# Side-chain recognition at an antibody interface with XisI

The antibody Fv covered a surface of the bacterial XisI protein made of the end of a helix, a loop presenting adjacent proline and phenylalanine rings, a polar stretch of strands, and a second loop bearing a leucine.

Target sequence: MGKMEKHKIIVTKVVKEIAQFGSTPFEGVETQIIIDQEHGHYLLYNSGWHNNHRNYGCYLHLQVKPDGKVWVQHDGTNLDIASELVNKGIPASDIVLEFQAPYKREFLKVAA

Starting Fv sequence: VH: QVQLQESGPGLVKPSQTLSLTCSFSGFSLSTRGMVVGWIRQPSGKGLEWLAYIKQDDMTDYNPSLKSRLTISKDTSKNQVSLKITSVTAADTAVYFCARVRRRYFAYWGQGTLVTVSS VL: DIQMTQSTSSLSASVGDRVTITCRASQRISKYLAWYQQKPGKAVKLLIYYASKLQSGVPSRFSGSGSGTDYTLTISSLQQEDFATYFCQQSYNFHPTFGQGTKLEIK

Nothing was assayed; all structures and effects on binding were computed. Residues are numbered sequentially along each chain, without an antibody numbering scheme. Each candidate was compared with the parent sequence, the best design up to that point.

## 1. Heavy-chain Arg101Thr + Arg102Gln

In CDR-H3, Arg101 hydrogen-bonded to the backbone of target Asn78, while Arg102 bonded to that of target Thr77 and lay against Gly22, Ser23 and Leu79. Compared with the parent sequence, the candidate showed a predicted gain in affinity and was carried forward.

Thr101 touched target Asn78 and Leu79, Gln102 bonded to the target Gly22 backbone, and light-chain Ser56 gained a hydrogen bond to target Asp80. Shorter, neutral side chains may have suited this partly nonpolar patch, though neither substitution was tested alone.

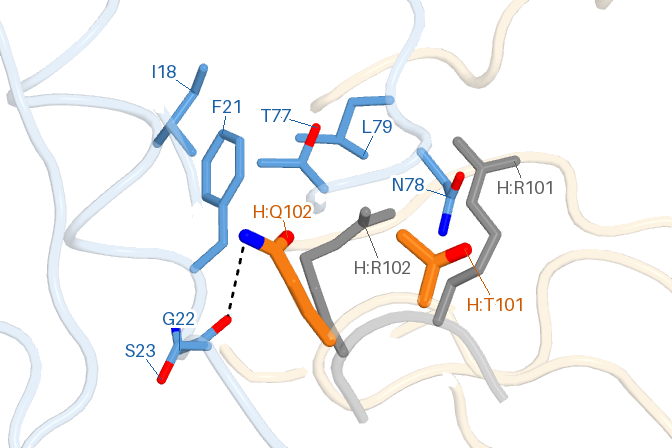
Heavy-chain Arg101Thr + Arg102Gln, with old side chains gray, new ones orange, and target residues including Gly22, Asn78 and Leu79 blue. These views use one predicted model apiece and draw its polar contacts as dashes; the text follows the consensus of the predictions, so the two can differ.

## 2. Heavy-chain Lys54Arg + light-chain Phe94Gly

Lys54 rested on target Phe26, and Phe94 on target Pro25, Phe26 and Glu27. In this binder, the pair left predicted binding about the same and was not kept.

Arg54 added a hydrogen bond to target Asn55, and the Gly94 backbone formed one to target Glu27. New polar contacts may have offset the loss of the ring.

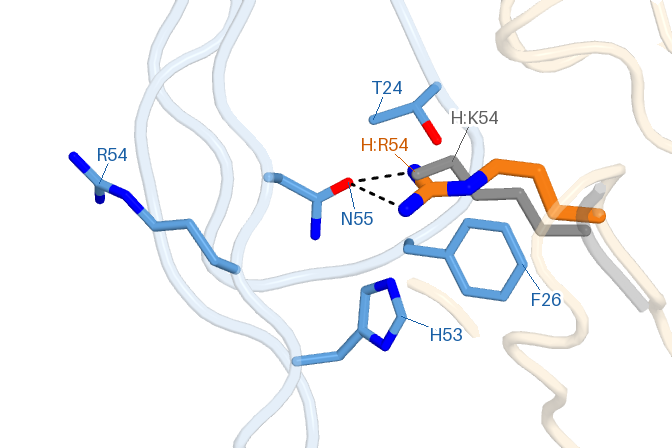
Heavy-chain Lys54Arg near target Phe26 and Asn55.

## 3. Heavy-chain Arg99His

Arg99 lay against target Asn78. Binding was modelled for histidine, which neither helped nor hurt appreciably, so arginine stayed. His99 also met target Asn78, suggesting that this contact did not require arginine.

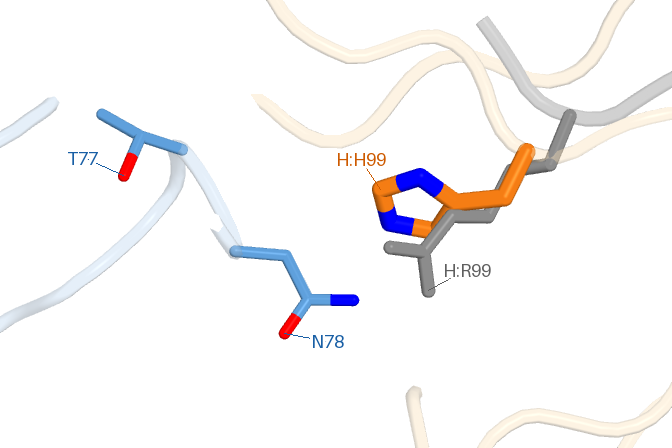
Heavy-chain Arg99His beside target Thr77 and Asn78.

## 4. Heavy-chain Tyr52Leu + Met58Leu

In CDR-H2, Tyr52 contacted target Pro25 and Phe26, and Met58 touched target Phe26, His50 and His53. According to the prediction, the two leucines made the binder far worse at holding the target.

Leu52 kept the same partners, while Leu58 exchanged target His53 for Asn55. Heavy-chain Val100 lost target Pro25, hinting at a looser fit around that loop.

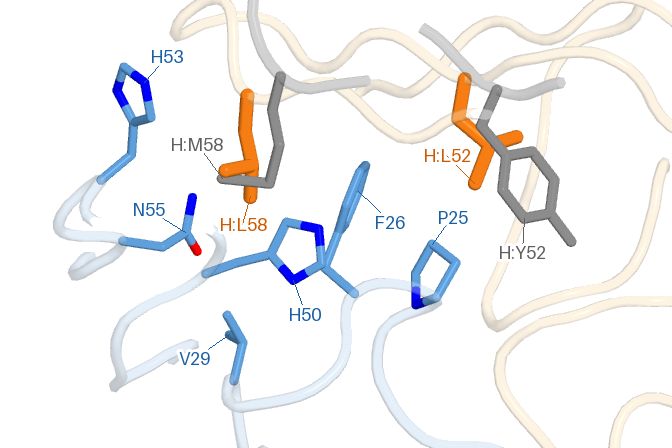
Heavy-chain Tyr52Leu + Met58Leu around target Pro25, Phe26 and His50.

## 5. Heavy-chain Tyr52Leu

This candidate replaced only the tyrosine facing target Pro25 and Phe26. Its interface was predicted to bind far worse, so this substitution was sufficient for a large loss.

Leu52 still reached both rings, but heavy-chain Val35 and Val100 parted from target Pro25. A flat aromatic face probably seated the proline in a way that branched leucine could not.

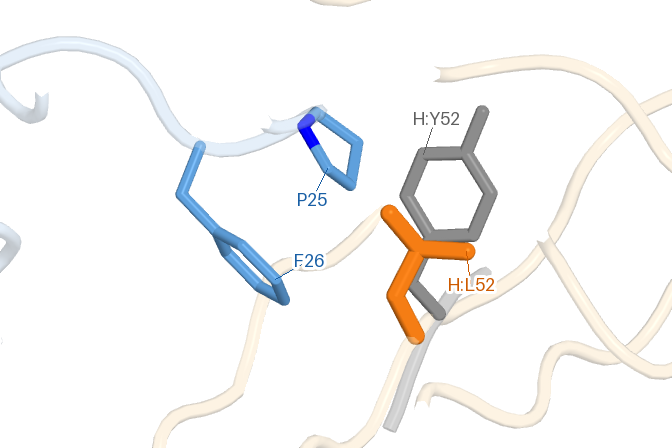
Heavy-chain Tyr52Leu beside target Pro25 and Phe26.

## 6. Heavy-chain Gln102Asn + Arg103Leu

Gln102 bonded to the target Gly22 backbone, while Arg103 only grazed target Phe21, Gly22, Thr24 and Pro25. Relative to the parent sequence, the candidate showed a large loss of predicted affinity.

The complex could not be modelled reliably, leaving no contacts to explain the loss or assign it to either substitution.

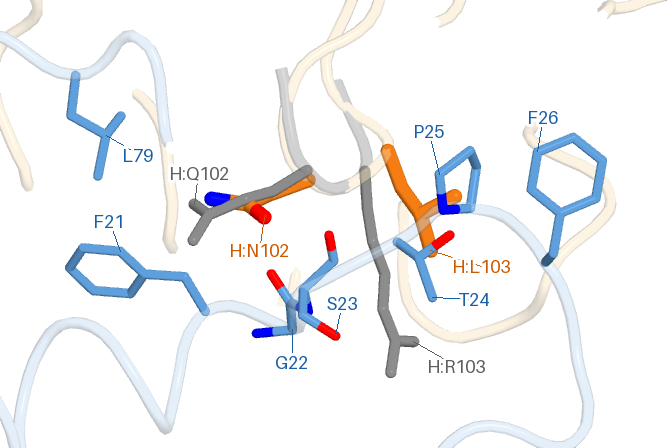
Heavy-chain Gln102Asn + Arg103Leu, overlaid on the parent's pose near target Phe21, Gly22 and Pro25.

## 7. Heavy-chain Arg32Ser

Arg32 of CDR-H1 brushed target Tyr56 and Gly57. In this binder, serine reduced predicted binding.

Ser32 formed a hydrogen bond to the target Cys58 backbone, so the contacts did not explain the decline. Arginine's reach or charge may have mattered.

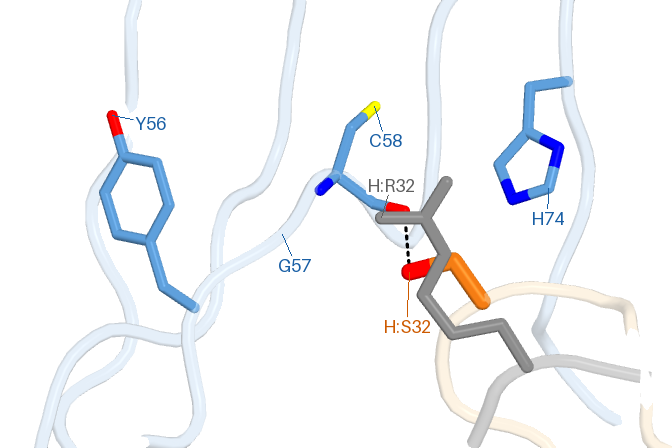
Heavy-chain Arg32Ser near target Tyr56, Gly57 and Cys58.

## 8. Heavy-chain Asp56Asn + Arg99Lys

Asp56 made marginal contact with target Arg54, and Arg99 leaned on target Asn78. Binding was computed for the pair, which weakened it.

Heavy-chain Asn56 remained peripheral, and Lys99 hydrogen-bonded to target Asn78. Removing a negative charge near target Arg54 may have cost some attraction, but the lysine could also have been responsible.

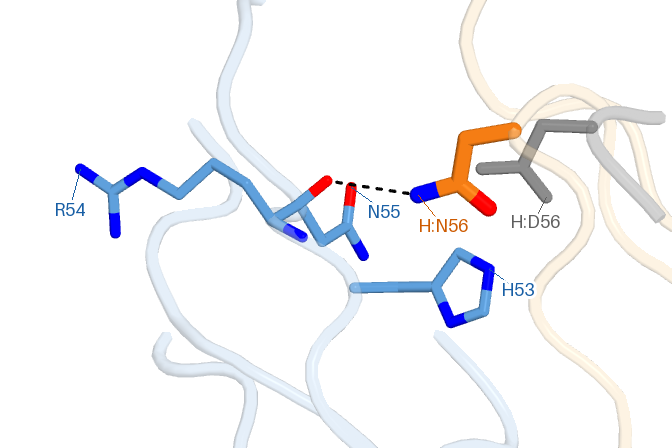
Heavy-chain Asp56Asn near target His53, Arg54 and Asn55.

## 9. Heavy-chain Gln102Leu + light-chain Lys53Asn

Gln102 touched target Gly22, Ser23 and Leu79. Lys53 rested on target Phe21 and formed a salt bridge with Glu17, but also lay near the like charge of target Lys88. According to the prediction, the pair made the binder better at holding the target, and this became the parent sequence.

Leu102 gave up the hydrogen bond to target Gly22 but extended its packing to Phe21 and Thr77. Asn53 kept target Phe21 and shed both charge interactions. Greater nonpolar burial, relief of repulsion, or both may have accounted for the gain.

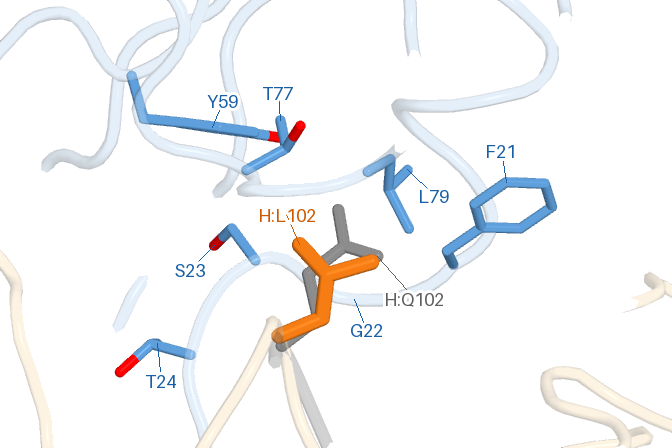
Heavy-chain Gln102Leu among target Phe21, Thr77 and Leu79.

## 10. Heavy-chain Asp60Leu

Asp60 bordered target Phe26. For the leucine variant, the interface was predicted to bind far worse.

Leu60 still touched that ring, but heavy-chain Val100 lost target Pro25 and heavy-chain Thr101 lost target Asn78. The small, charged aspartate may have helped to set the binder's position, a role that added hydrophobicity would not replace.

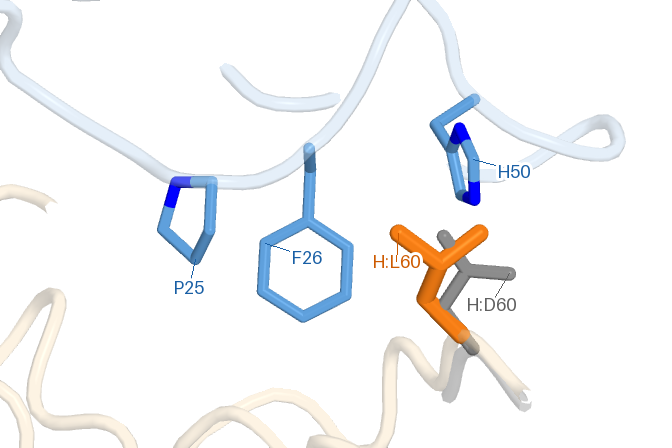
Heavy-chain Asp60Leu near target Pro25, Phe26 and His50.

## 11. Heavy-chain Leu102Thr + light-chain Phe94Val

Leu102 spanned target Phe21, Gly22, Ser23, Thr77 and Leu79, while Phe94 covered target Pro25 through Glu27. Against the parent sequence, the candidate showed a large drop in computed affinity.

Val94 retained its partners, whereas Thr102 reached only target Leu79. This suggested that threonine was too short to bridge the site, although the valine may have contributed.

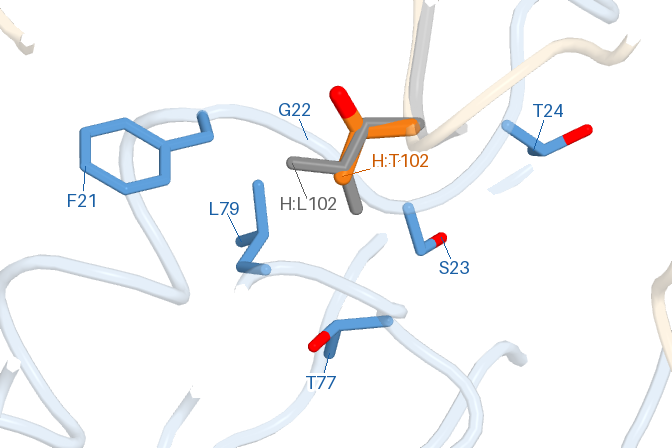
Heavy-chain Leu102Thr near target Phe21, Thr77 and Leu79.

## 12. Heavy-chain Met58Asn

Met58 lay among target Phe26, His50 and His53. In this binder, asparagine boosted predicted binding and was carried forward.

Asn58 still packed against target Phe26 and His53, and added hydrogen bonds to Asn51 and to both the side chain and backbone of His50. The backbones of heavy-chain Asp56 and Thr59 also bonded to target His53 and Asn51, respectively. An amide, both donor and acceptor, probably satisfied polar groups that methionine had merely covered.

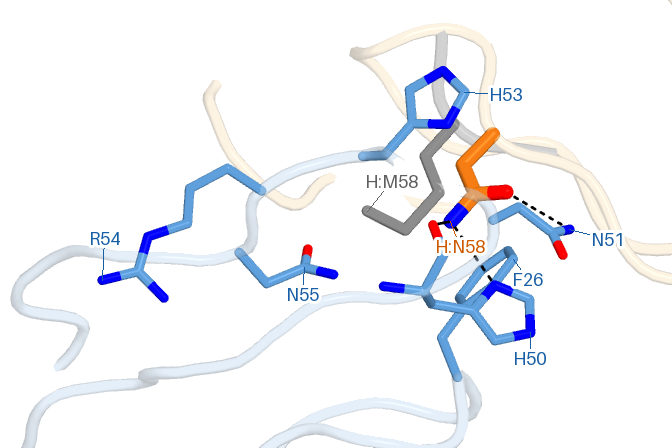
Heavy-chain Met58Asn among target Phe26, His50, Asn51 and His53.

## 13. Heavy-chain Met34Ile

Met34 made only glancing contact with target Asn78. Binding was modelled for isoleucine, which hurt it.

Ile34 had no persistent contact with the target. So small a change in contacts explained little, though the branched side chain may have disturbed CDR-H1.

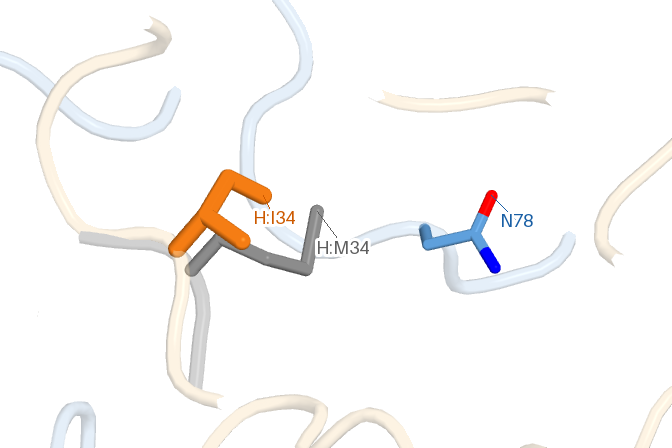
Heavy-chain Met34Ile near target Asn78.

## 14. Light-chain Ser30Asn

Ser30 of CDR-L1 had no lasting contact with the target. According to the prediction, asparagine made the binder essentially no better or worse at holding it, and serine was retained. Asn30 likewise stayed clear of the interface, the likely reason.

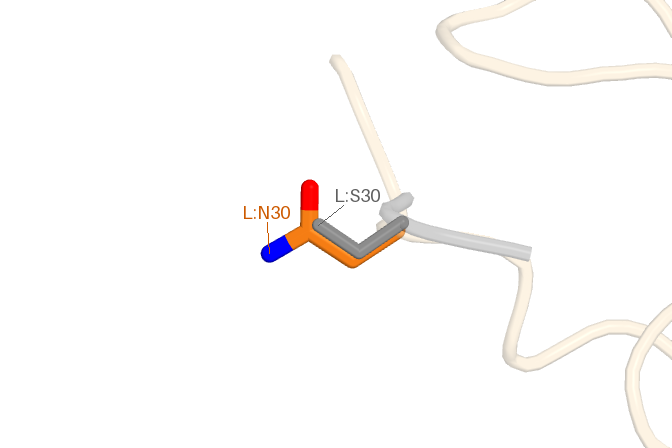
Light-chain Ser30Asn, with no target residue near enough to draw.

## 15. Heavy-chain Thr101Arg + Leu102Gln

Thr101 touched target Asn78, and Leu102 contacted target Phe21, Ser23, Thr77 and Leu79. With these two earlier residues restored, the interface was predicted to bind far worse.

Arg101 met target Asn78 and Leu79. Gln102 regained its bond to the target Gly22 backbone but lost Phe21, Thr77 and Leu79. One hydrogen bond seemed a poor exchange for that packing, although the arginine's share was unresolved.

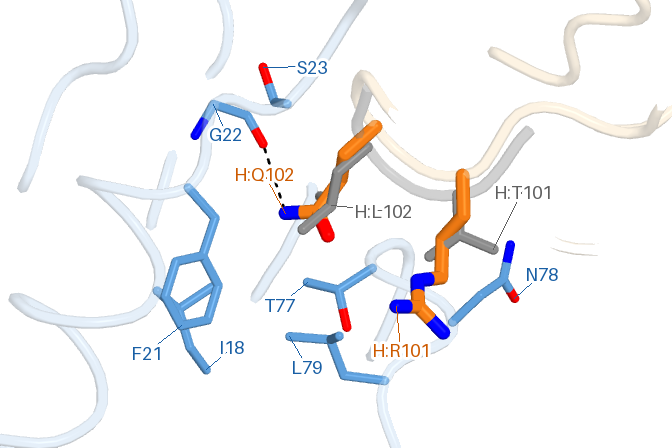
Heavy-chain Thr101Arg + Leu102Gln near target Gly22, Asn78 and Leu79.

## 16. Heavy-chain Lys54Gln + Leu102Glu

Lys54 touched target Phe26 and hydrogen-bonded to Asn55, while Leu102 sat against target Phe21 and Leu79. In this binder, the pair sharply reduced predicted binding.

No dependable arrangement of the complex emerged. Burying a carboxylate among nonpolar groups is generally costly, but that explanation remained conjecture.

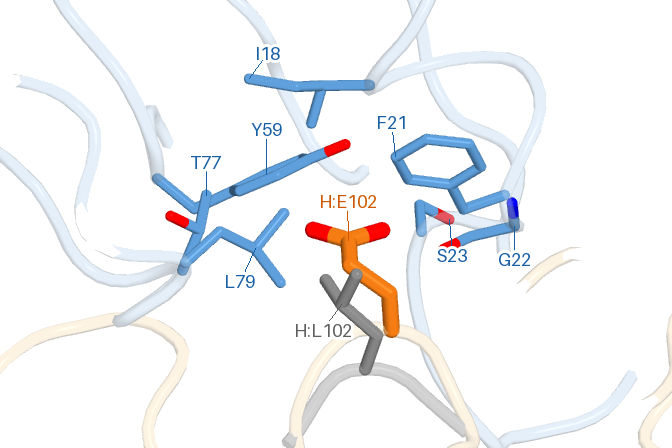
Heavy-chain Leu102Glu with target Phe21, Thr77 and Leu79.

## 17. Heavy-chain Asp60Tyr + light-chain Tyr49Phe

Asp60 adjoined target Phe26, and framework Tyr49 rested on target Phe21 and Leu79. Binding was computed for the pair, which hurt it severely.

The binder's placement was too uncertain for contacts to be read. The result echoed heavy-chain Asp60Leu, but a cost from losing the light-chain hydroxyl could not be excluded.

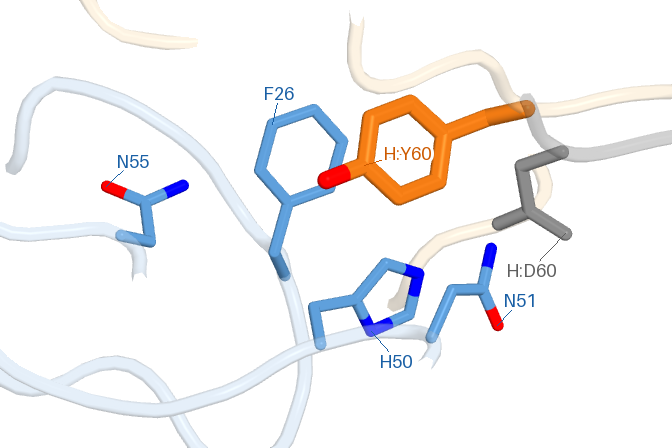
Heavy-chain Asp60Tyr with target Phe26 and His50.

## What the predictions favored

Candidate 12 was the best overall, carrying heavy-chain Met58Asn + Arg101Thr + Arg102Leu and light-chain Lys53Asn. Its interface was modelled with confidence and was predicted to bind far better than that of the starting Fv.

Final sequence: VH: QVQLQESGPGLVKPSQTLSLTCSFSGFSLSTRGMVVGWIRQPSGKGLEWLAYIKQDDNTDYNPSLKSRLTISKDTSKNQVSLKITSVTAADTAVYFCARVTLRYFAYWGQGTLVTVSS VL: DIQMTQSTSSLSASVGDRVTITCRASQRISKYLAWYQQKPGKAVKLLIYYASNLQSGVPSRFSGSGSGTDYTLTISSLQQEDFATYFCQQSYNFHPTFGQGTKLEIK

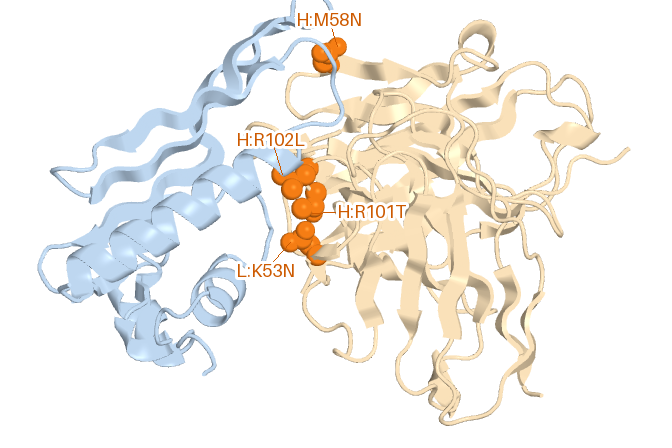
The final complex, with the target pale blue, the binder pale orange, and side chains that differ from the start as orange spheres.

Around target Pro25 and Phe26, the predictions favored aromatic heavy-chain Tyr52, accompanied by heavy-chain Val35, Val100 and the small, acidic Asp60. Beside target His50 and Asn51, they favored a hydrogen-bonding amide, heavy-chain Asn58.

At target Phe21 and Leu79, they favored nonpolar heavy-chain Leu102, long enough to reach both, with neutral heavy-chain Thr101 and light-chain Asn53. These three preferences rested on paired substitutions. Light-chain Tyr32, Tyr49 and Tyr50 completed the cover over target Phe21.

The predictions argued against leucine at heavy-chain positions 52 and 60 and, less certainly, against short polar or charged residues at 102. They also disfavored heavy-chain Arg32Ser and Met34Ile, even though the original residues had only brushed the target.